Side-chain changes in a minibinder against a CBM20 domain

The target is the CBM20 domain of cyclomaltodextrin glucanotransferase from Bacillus sp.

Target sequence: VLSGNQVSVRFGVNNATTSPGTNLYIVGNVNELGNWDADKAIGPMFNQVMYQYPTWYYDISVPAGKNLEYKYIKKDQNGNVVWQSGNNRTYTSPTTGTDTVMINW

Starting binder sequence: LDEPYGTVEVEGKEFEVYVTPLRKNILEVWIKRGGEWFPPQNVFTPRPKDELSREEVLDVAREAVRRALRQ

Predicted complex (target, then binder):
């Protein structure tokens, strides 16, 4: 699984209310998810088309068949960050094809 | 954001609009009238916000309001 060492996963988060200028991002334990660095978090996520605010989503190419850990964060225009509470979310990406992973904020 | 970007008139009504960049060529527009928020809108732009004039941004906001009213 060559250039197919990566799979496309739609990450989504429901009930993620914000205010003007504050957007959702995802961060996690692989390079493609910014290696837990909030400054490298993936986003801003989209909140229209496939899902509508207050649901946010982003399609991300991640390693195939990999145990991932991640969290969603809210970032405002001043760089302030609010992390999703609780334990890190875990998810094993598929070895082929695509997938969708929806959770609540 | 504490203050709106401005106000726009659409279909005889005034709306407060809050405009922030989502992507290089996408603005996120939050819309408020009479203390109530309308669904925020994402509007594609031909250039980044910092390359648009104030009137161009207000035109984007009017489009956002028109879309919100159809919802």
């Amino acid at each position: 699984v060559l250039s197919g060492n990566q799979v496309s996963v739609r990450f989504g988060v429901n009930n993620a209310t914000t205010s003007p200028g504050t957007n959702l991002y995802i961060v996690g334990n692989v390079n493609e998810l910014g290696n837990w660095d909030a400054d490298k978090a993936i986003g801003p996520m989209f909140n229209q088309v496939m899902y509508q605010y207050p649901t946010w989503y982003y399609d991300i190419s991640v390693p195939a068949g990999k145990n991932l850990e991640y969290k969603y964060i809210k970032k405002d225009q001043n760089g302030n960050v609010v992390w999703q509470s609780g334990n890190n979310r875990t998810y094993t990406s598929p070895t082929t094809g695509t997938d969708t992973v929806m959770i609540n904020w | 954001l504490d203050e709106p970007y401005g106000t726009v008139e659409v279909e005889g009504k005034e709306f407060e609009v809050y405009v922030t960049p989502l992507r290089k060529n996408i603005l996120e527009v939050w819309i408020k009238r009479g203390g109530e928020w309308f669904p925020p809108q994402n509007v594609f732009t031909p250039r980044p916000k910092d390359e648009l004039s104030r009137e161009e941004v207000l035109d984007v906001a009017r489009e956002a309001v028109r879309r919100a009213l159809r919802q």

Every structure and binding effect here is predicted by computer, and none is measured in a laboratory.

1. We begin with two binder changes, L1M and R23A. Leu1, in a loop, rests on target Pro20. Arg23, on strand 2, hydrogen-bonds to the target's Pro44 backbone and lies against its Pro44, Phe46 and Tyr58. This variant is predicted to lose a great deal of affinity. No reliable pose emerges, and we cannot divide the blame between the changes. The starting design remains the current lead.

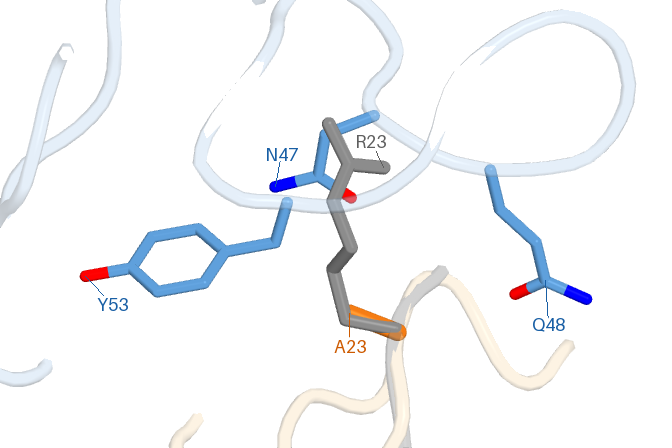
R23A near target Asn47, Gln48 and Tyr53, with the old binder overlaid on the new pose, the old side chain gray, the new orange and target residues blue. The close-ups each come from a single predicted structure, whose polar contacts are dashed; some don't hold up in repeat predictions, and the text doesn't count them.

2. Next, R23P alone replaces that arginine beside target Pro44, Phe46 and Tyr58. What it does to predicted binding is leave it about as is. Proline only grazes target Pro44, but the binder shifts, and its Lys24, Glu28 and Pro40 find new hydrogen bonds. These may offset the lost contacts. We keep the current lead.

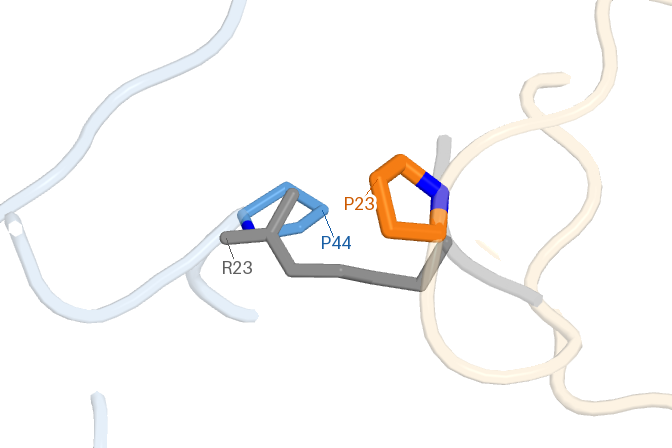
R23P near target Pro44, with the old binder overlaid on the new pose.

3. L1W puts tryptophan in place of the leucine on target Pro20. The direction for predicted binding is steeply downward. With no trustworthy pose, we can only suppose that the large ring is hard to accommodate.

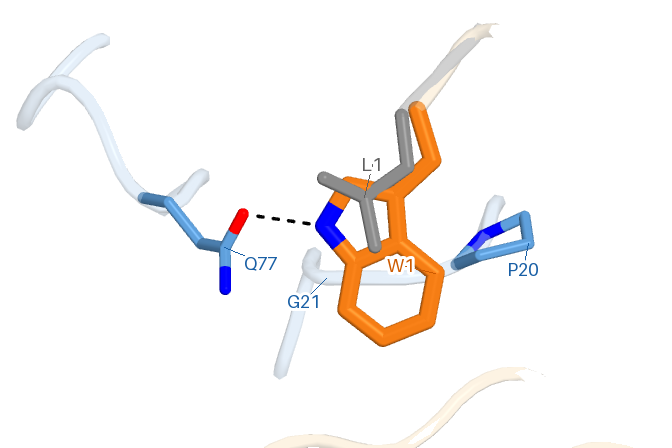
L1W with target Pro20, Gly21 and Gln77.

4. On strand 3, E28T replaces a glutamate that hydrogen-bonds to target Asn23 and Asn47. The variant is expected to lose affinity. Threonine makes no lasting contact with the target, probably because it is too short to reach those amides.

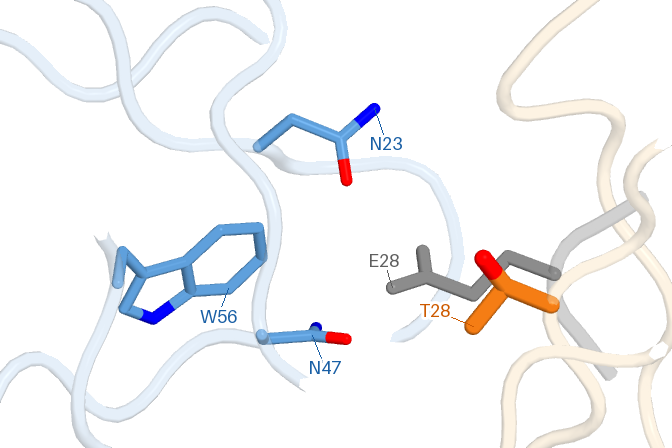
E28T with target Asn23, Asn47 and Trp56.

5. E28Q swaps the same glutamate, the partner of target Asn23 and Asn47, for its amide. What this does to modelled binding is strengthen it greatly, and the design becomes the current lead. Gln28 only brushes target Asn23, Asn47 and Trp56, so contacts do not explain the gain. Perhaps glutamine keeps the reach that threonine lacks while avoiding the cost of partly burying a charge.

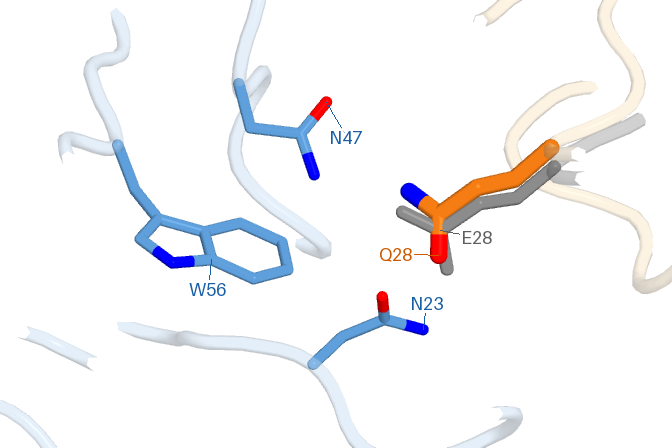
E28Q with target Asn23, Asn47 and Trp56.

6. Q28R and W30S come together on strand 3. Gln28 lightly touches target Asn23, Asn47 and Trp56, while Trp30 covers target Thr18, Ser19, Pro20 and Tyr53. Predicted binding heads sharply downward, and no dependable pose is found. Adding a long, charged side chain or removing a broad ring could each be responsible.

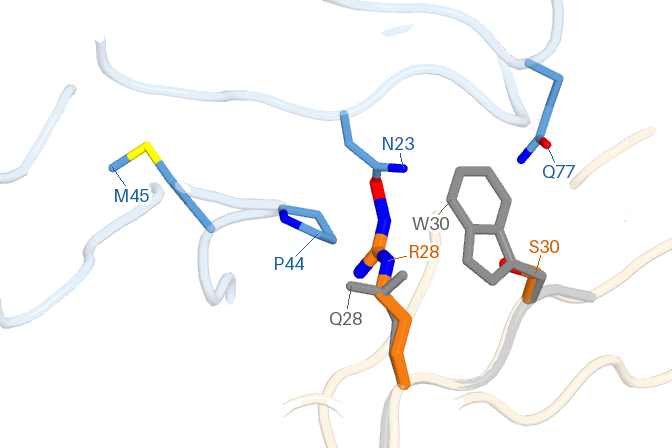
W30S and Q28R near target Asn23, Pro44, Met45 and Gln77, with the old binder overlaid on the new pose.

7. T20F enlarges a strand 2 residue that just reaches target Gly21 and Gln77. The variant is predicted to gain affinity, and T20F joins E28Q in the current lead. Phe20 settles against target Pro20, Gly21 and Gln77, and binder Gln28 gains a hydrogen bond to target Asn23, though binder Tyr18 and Trp30 give up some packing. Proline and glycine expose ring and backbone surface that probably suits a flat aromatic group.

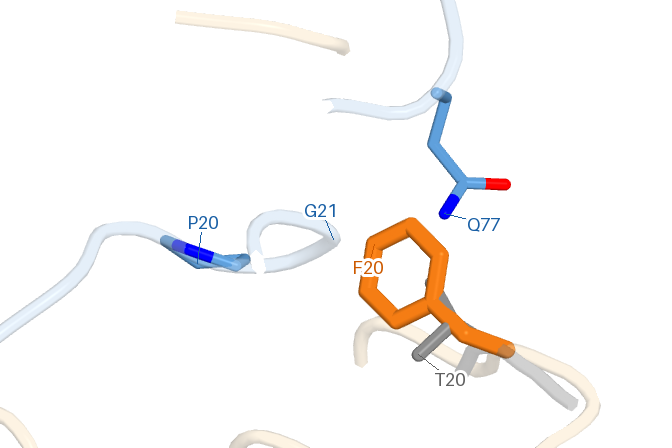
T20F with target Pro20, Gly21 and Gln77.

8. R23I returns to the arginine, which lies along target Pro44, Phe46 and Tyr58 and now hydrogen-bonds to Tyr58 as well as the Pro44 backbone. The effect on computed binding is to weaken it. Isoleucine holds only target Pro44, and binder Leu22 leaves target Phe46. A branched hydrocarbon apparently cannot replace arginine's reach and hydrogen bonds.

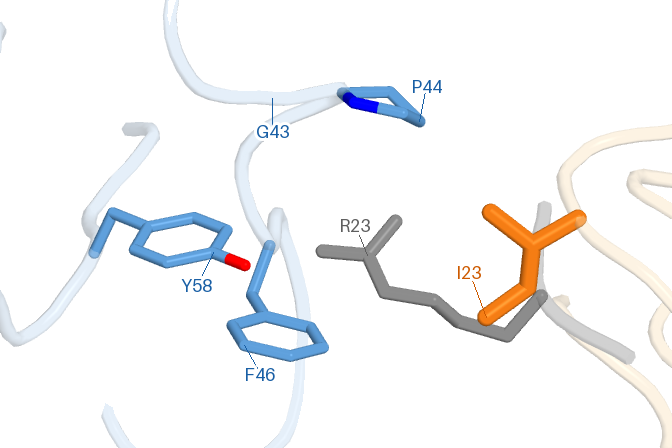
R23I with target Gly43, Pro44, Phe46 and Tyr58.

9. Y18M changes a strand 2 tyrosine that has no persistent target contact in the current lead. The predicted direction for binding is strongly downward. Met18 touches target Pro20 and other contacts appear, but binder Leu22 loses target Phe46 and binder Arg23 loses its bond to target Tyr58. The tyrosine may help indirectly, by holding the strand in position.

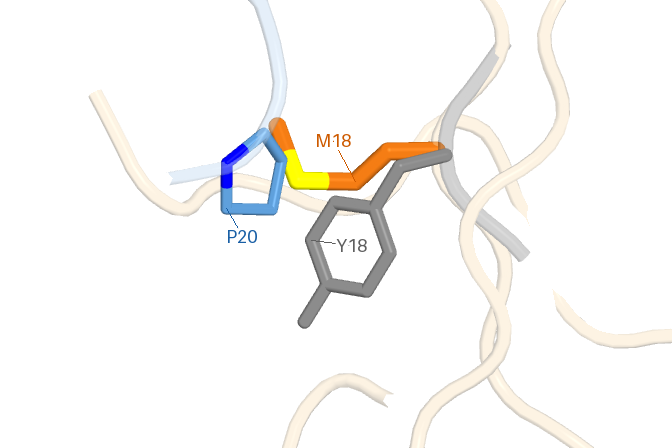
Y18M with target Pro20.

10. Now we pair F20V with Q41S. Phe20 sits on target Pro20, Gly21 and Gln77, and Gln41, on strand 4, skims target Gln48. This variant is expected to lose much of its affinity, and it yields no convincing pose. Losing the ring is a plausible cause, but neither change is tested alone.

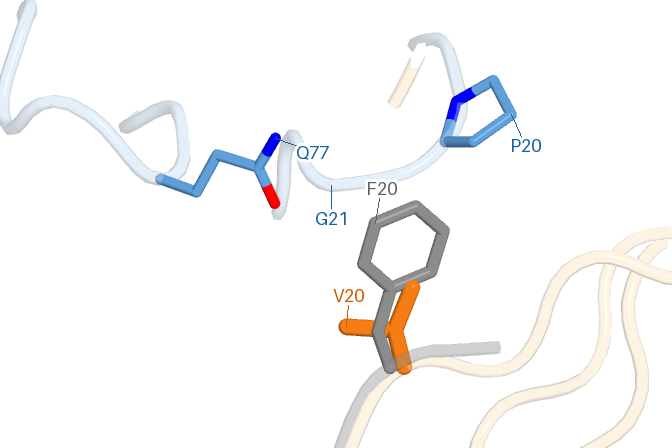
F20V with target Pro20, Gly21 and Gln77.

11. P40V and Q71H alter two binder loop residues: Pro40 leans on target Tyr53, and Gln71 grazes target Gln48. What the pair does to predicted binding is weaken it greatly. Val40 only brushes target Gln48, and His71 makes no stable contact. Binder Tyr18 takes over target Pro20 and Gly21 from Phe20, suggesting a less favorable seating, though we cannot assign it to either change.

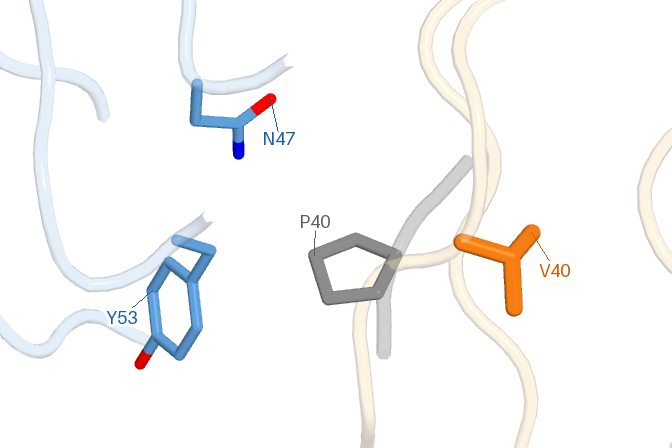
P40V with target Asn47 and Tyr53.

12. R23P comes up again, now in a current lead whose arginine contacts target Phe46 and hydrogen-bonds to both Pro44 and Tyr58. Modelled binding moves downward. Proline touches just target Pro44 and binder Leu22 loses target Phe46, although binder Gln71 gains a bond to target Gln52. The hydrogen bonds gained in design 2 are not gained here, which may be why the same change now carries a cost.

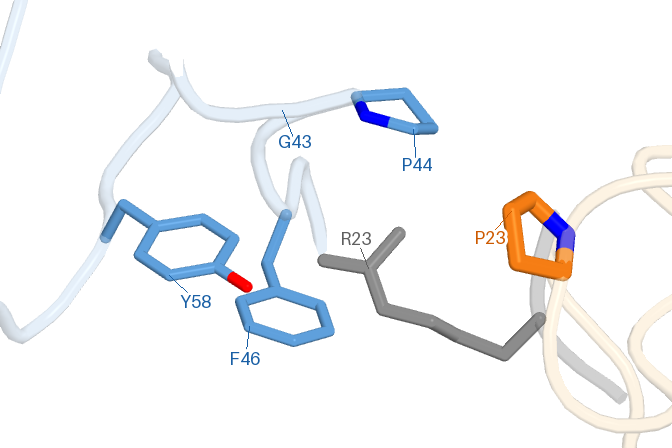
R23P with target Gly43, Pro44, Phe46 and Tyr58.

13. F20N trades the ring on target Pro20, Gly21 and Gln77 for a small amide. The variant is predicted to lose affinity. Asn20 hydrogen-bonds to target Gln77 and some packing appears elsewhere, but binder Asn42 loses contacts with target Asn47 and Gln48. The new bond seems a poor exchange for the aromatic surface.

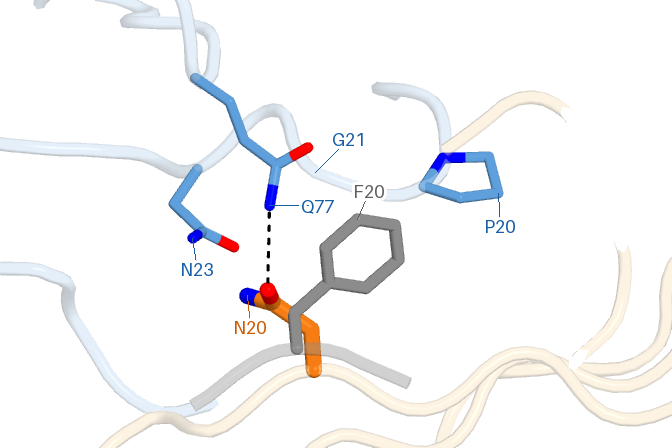
F20N with target Pro20, Gly21, Asn23 and Gln77.

14. F20Q puts a longer amide in place of the same ring over target Pro20, Gly21 and Gln77. What it does to computed binding is weaken it. Yet Gln20 hydrogen-bonds to the target's Gly21 backbone and Gln77, and binder Leu1 gains contacts too. Polar groups must shed water to pair up, so these bonds may be worth less than the ring's packing.

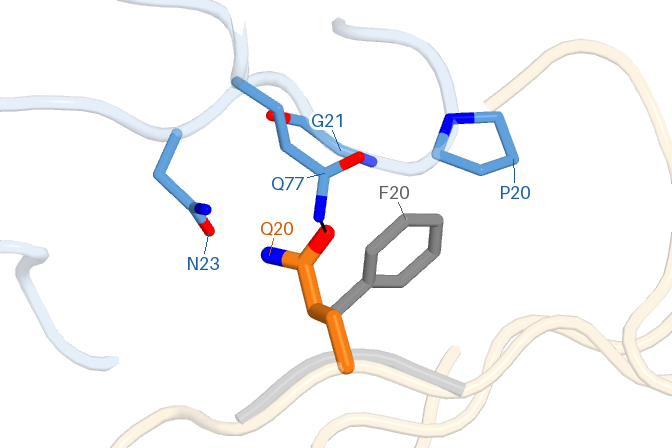
F20Q with target Pro20, Gly21, Asn23 and Gln77.

15. R23A, on its own this time, trims the side chain spanning target Pro44, Phe46 and Tyr58 to a methyl group. The direction for predicted binding is sharply downward. Ala23 has no lasting target contact, and binder Leu22 again loses target Phe46, despite new bonds from binder Pro40 and Gln41 to target Gln48. Isoleucine and proline at least retain target Pro44, which may explain their smaller losses.

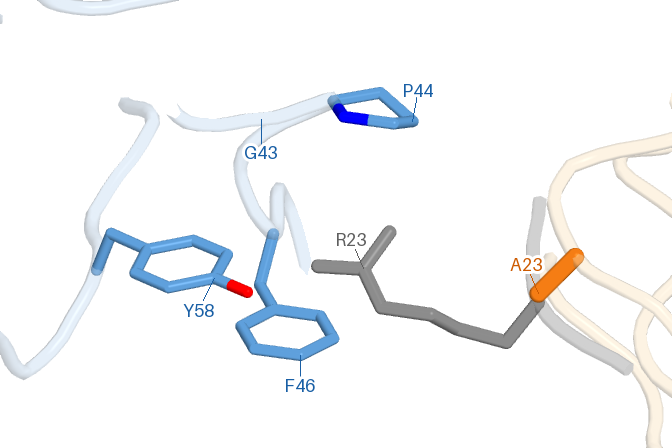
R23A with target Gly43, Pro44, Phe46 and Tyr58.

16. N42H comes with V60I. Asn42, on strand 4, hydrogen-bonds to target Asn47 and, through its backbone, to target Gln48, while Val60, on the helix, has no regular target contact. The variant is predicted to gain affinity and becomes the current lead. His42 keeps those bonds, adds one to the target's Asn47 backbone, and nestles against target Phe46, Asn47 and Trp56. Binder Ile26, Gln28 and Trp30 also gain contacts, while Ile60 stays off the interface. Histidine, both aromatic and polar, offers a plausible explanation, but the two changes are never separated.

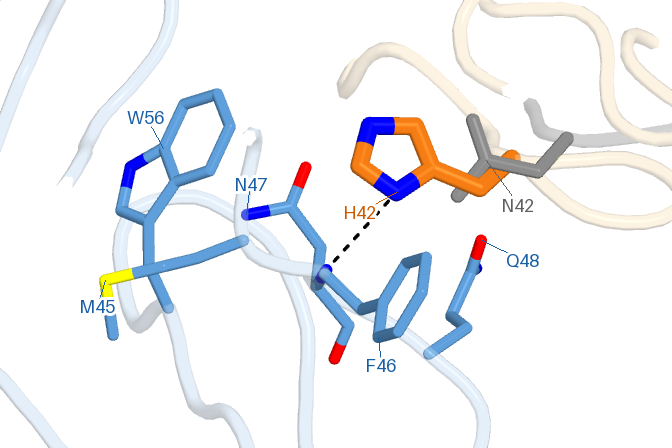
N42H with target Met45, Phe46, Asn47, Gln48 and Trp56.

Design 16 is the best overall. It carries T20F, E28Q, N42H and V60I, has a confidently modelled interface, and is predicted to bind far better than the starting design.

Final binder sequence: LDEPYGTVEVEGKEFEVYVFPLRKNILQVWIKRGGEWFPPQHVFTPRPKDELSREEVLDIAREAVRRALRQ

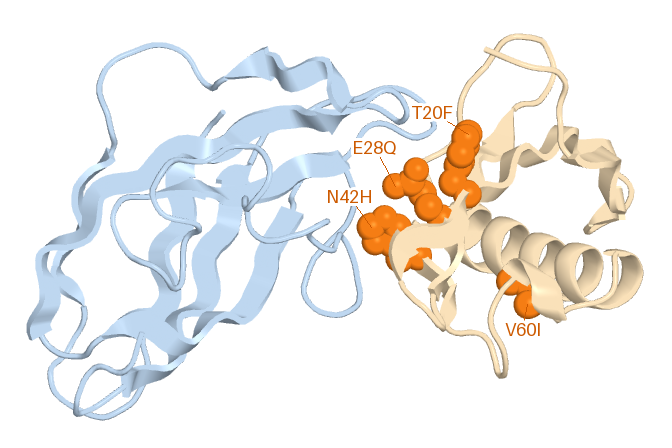
The final complex, with the target pale blue, the binder pale orange and the side chains changed by T20F, E28Q, N42H and V60I as orange spheres.

So what does this target want? Around the target's Pro20 and Gly21, the predictions favor aromatic surface: phenylalanine at binder position 20, alongside binder Trp30 and Trp37. At target Pro44, Phe46 and Tyr58, they favor arginine at binder position 23, which both packs and hydrogen-bonds, with binder Leu22 beside it. Near target Asn23, they prefer a long, neutral glutamine at binder position 28. At target Phe46, Asn47 and Trp56, they favor binder His42, at least in company with Ile60.

On the binder, the predictions argue against amides at position 20, shorter side chains at 23, glutamate or threonine at 28, and tryptophan at 1. They also favor keeping Tyr18, despite its lack of steady contact, and leaving Trp30 and Pro40 alone, although the evidence for those last two comes only from paired changes.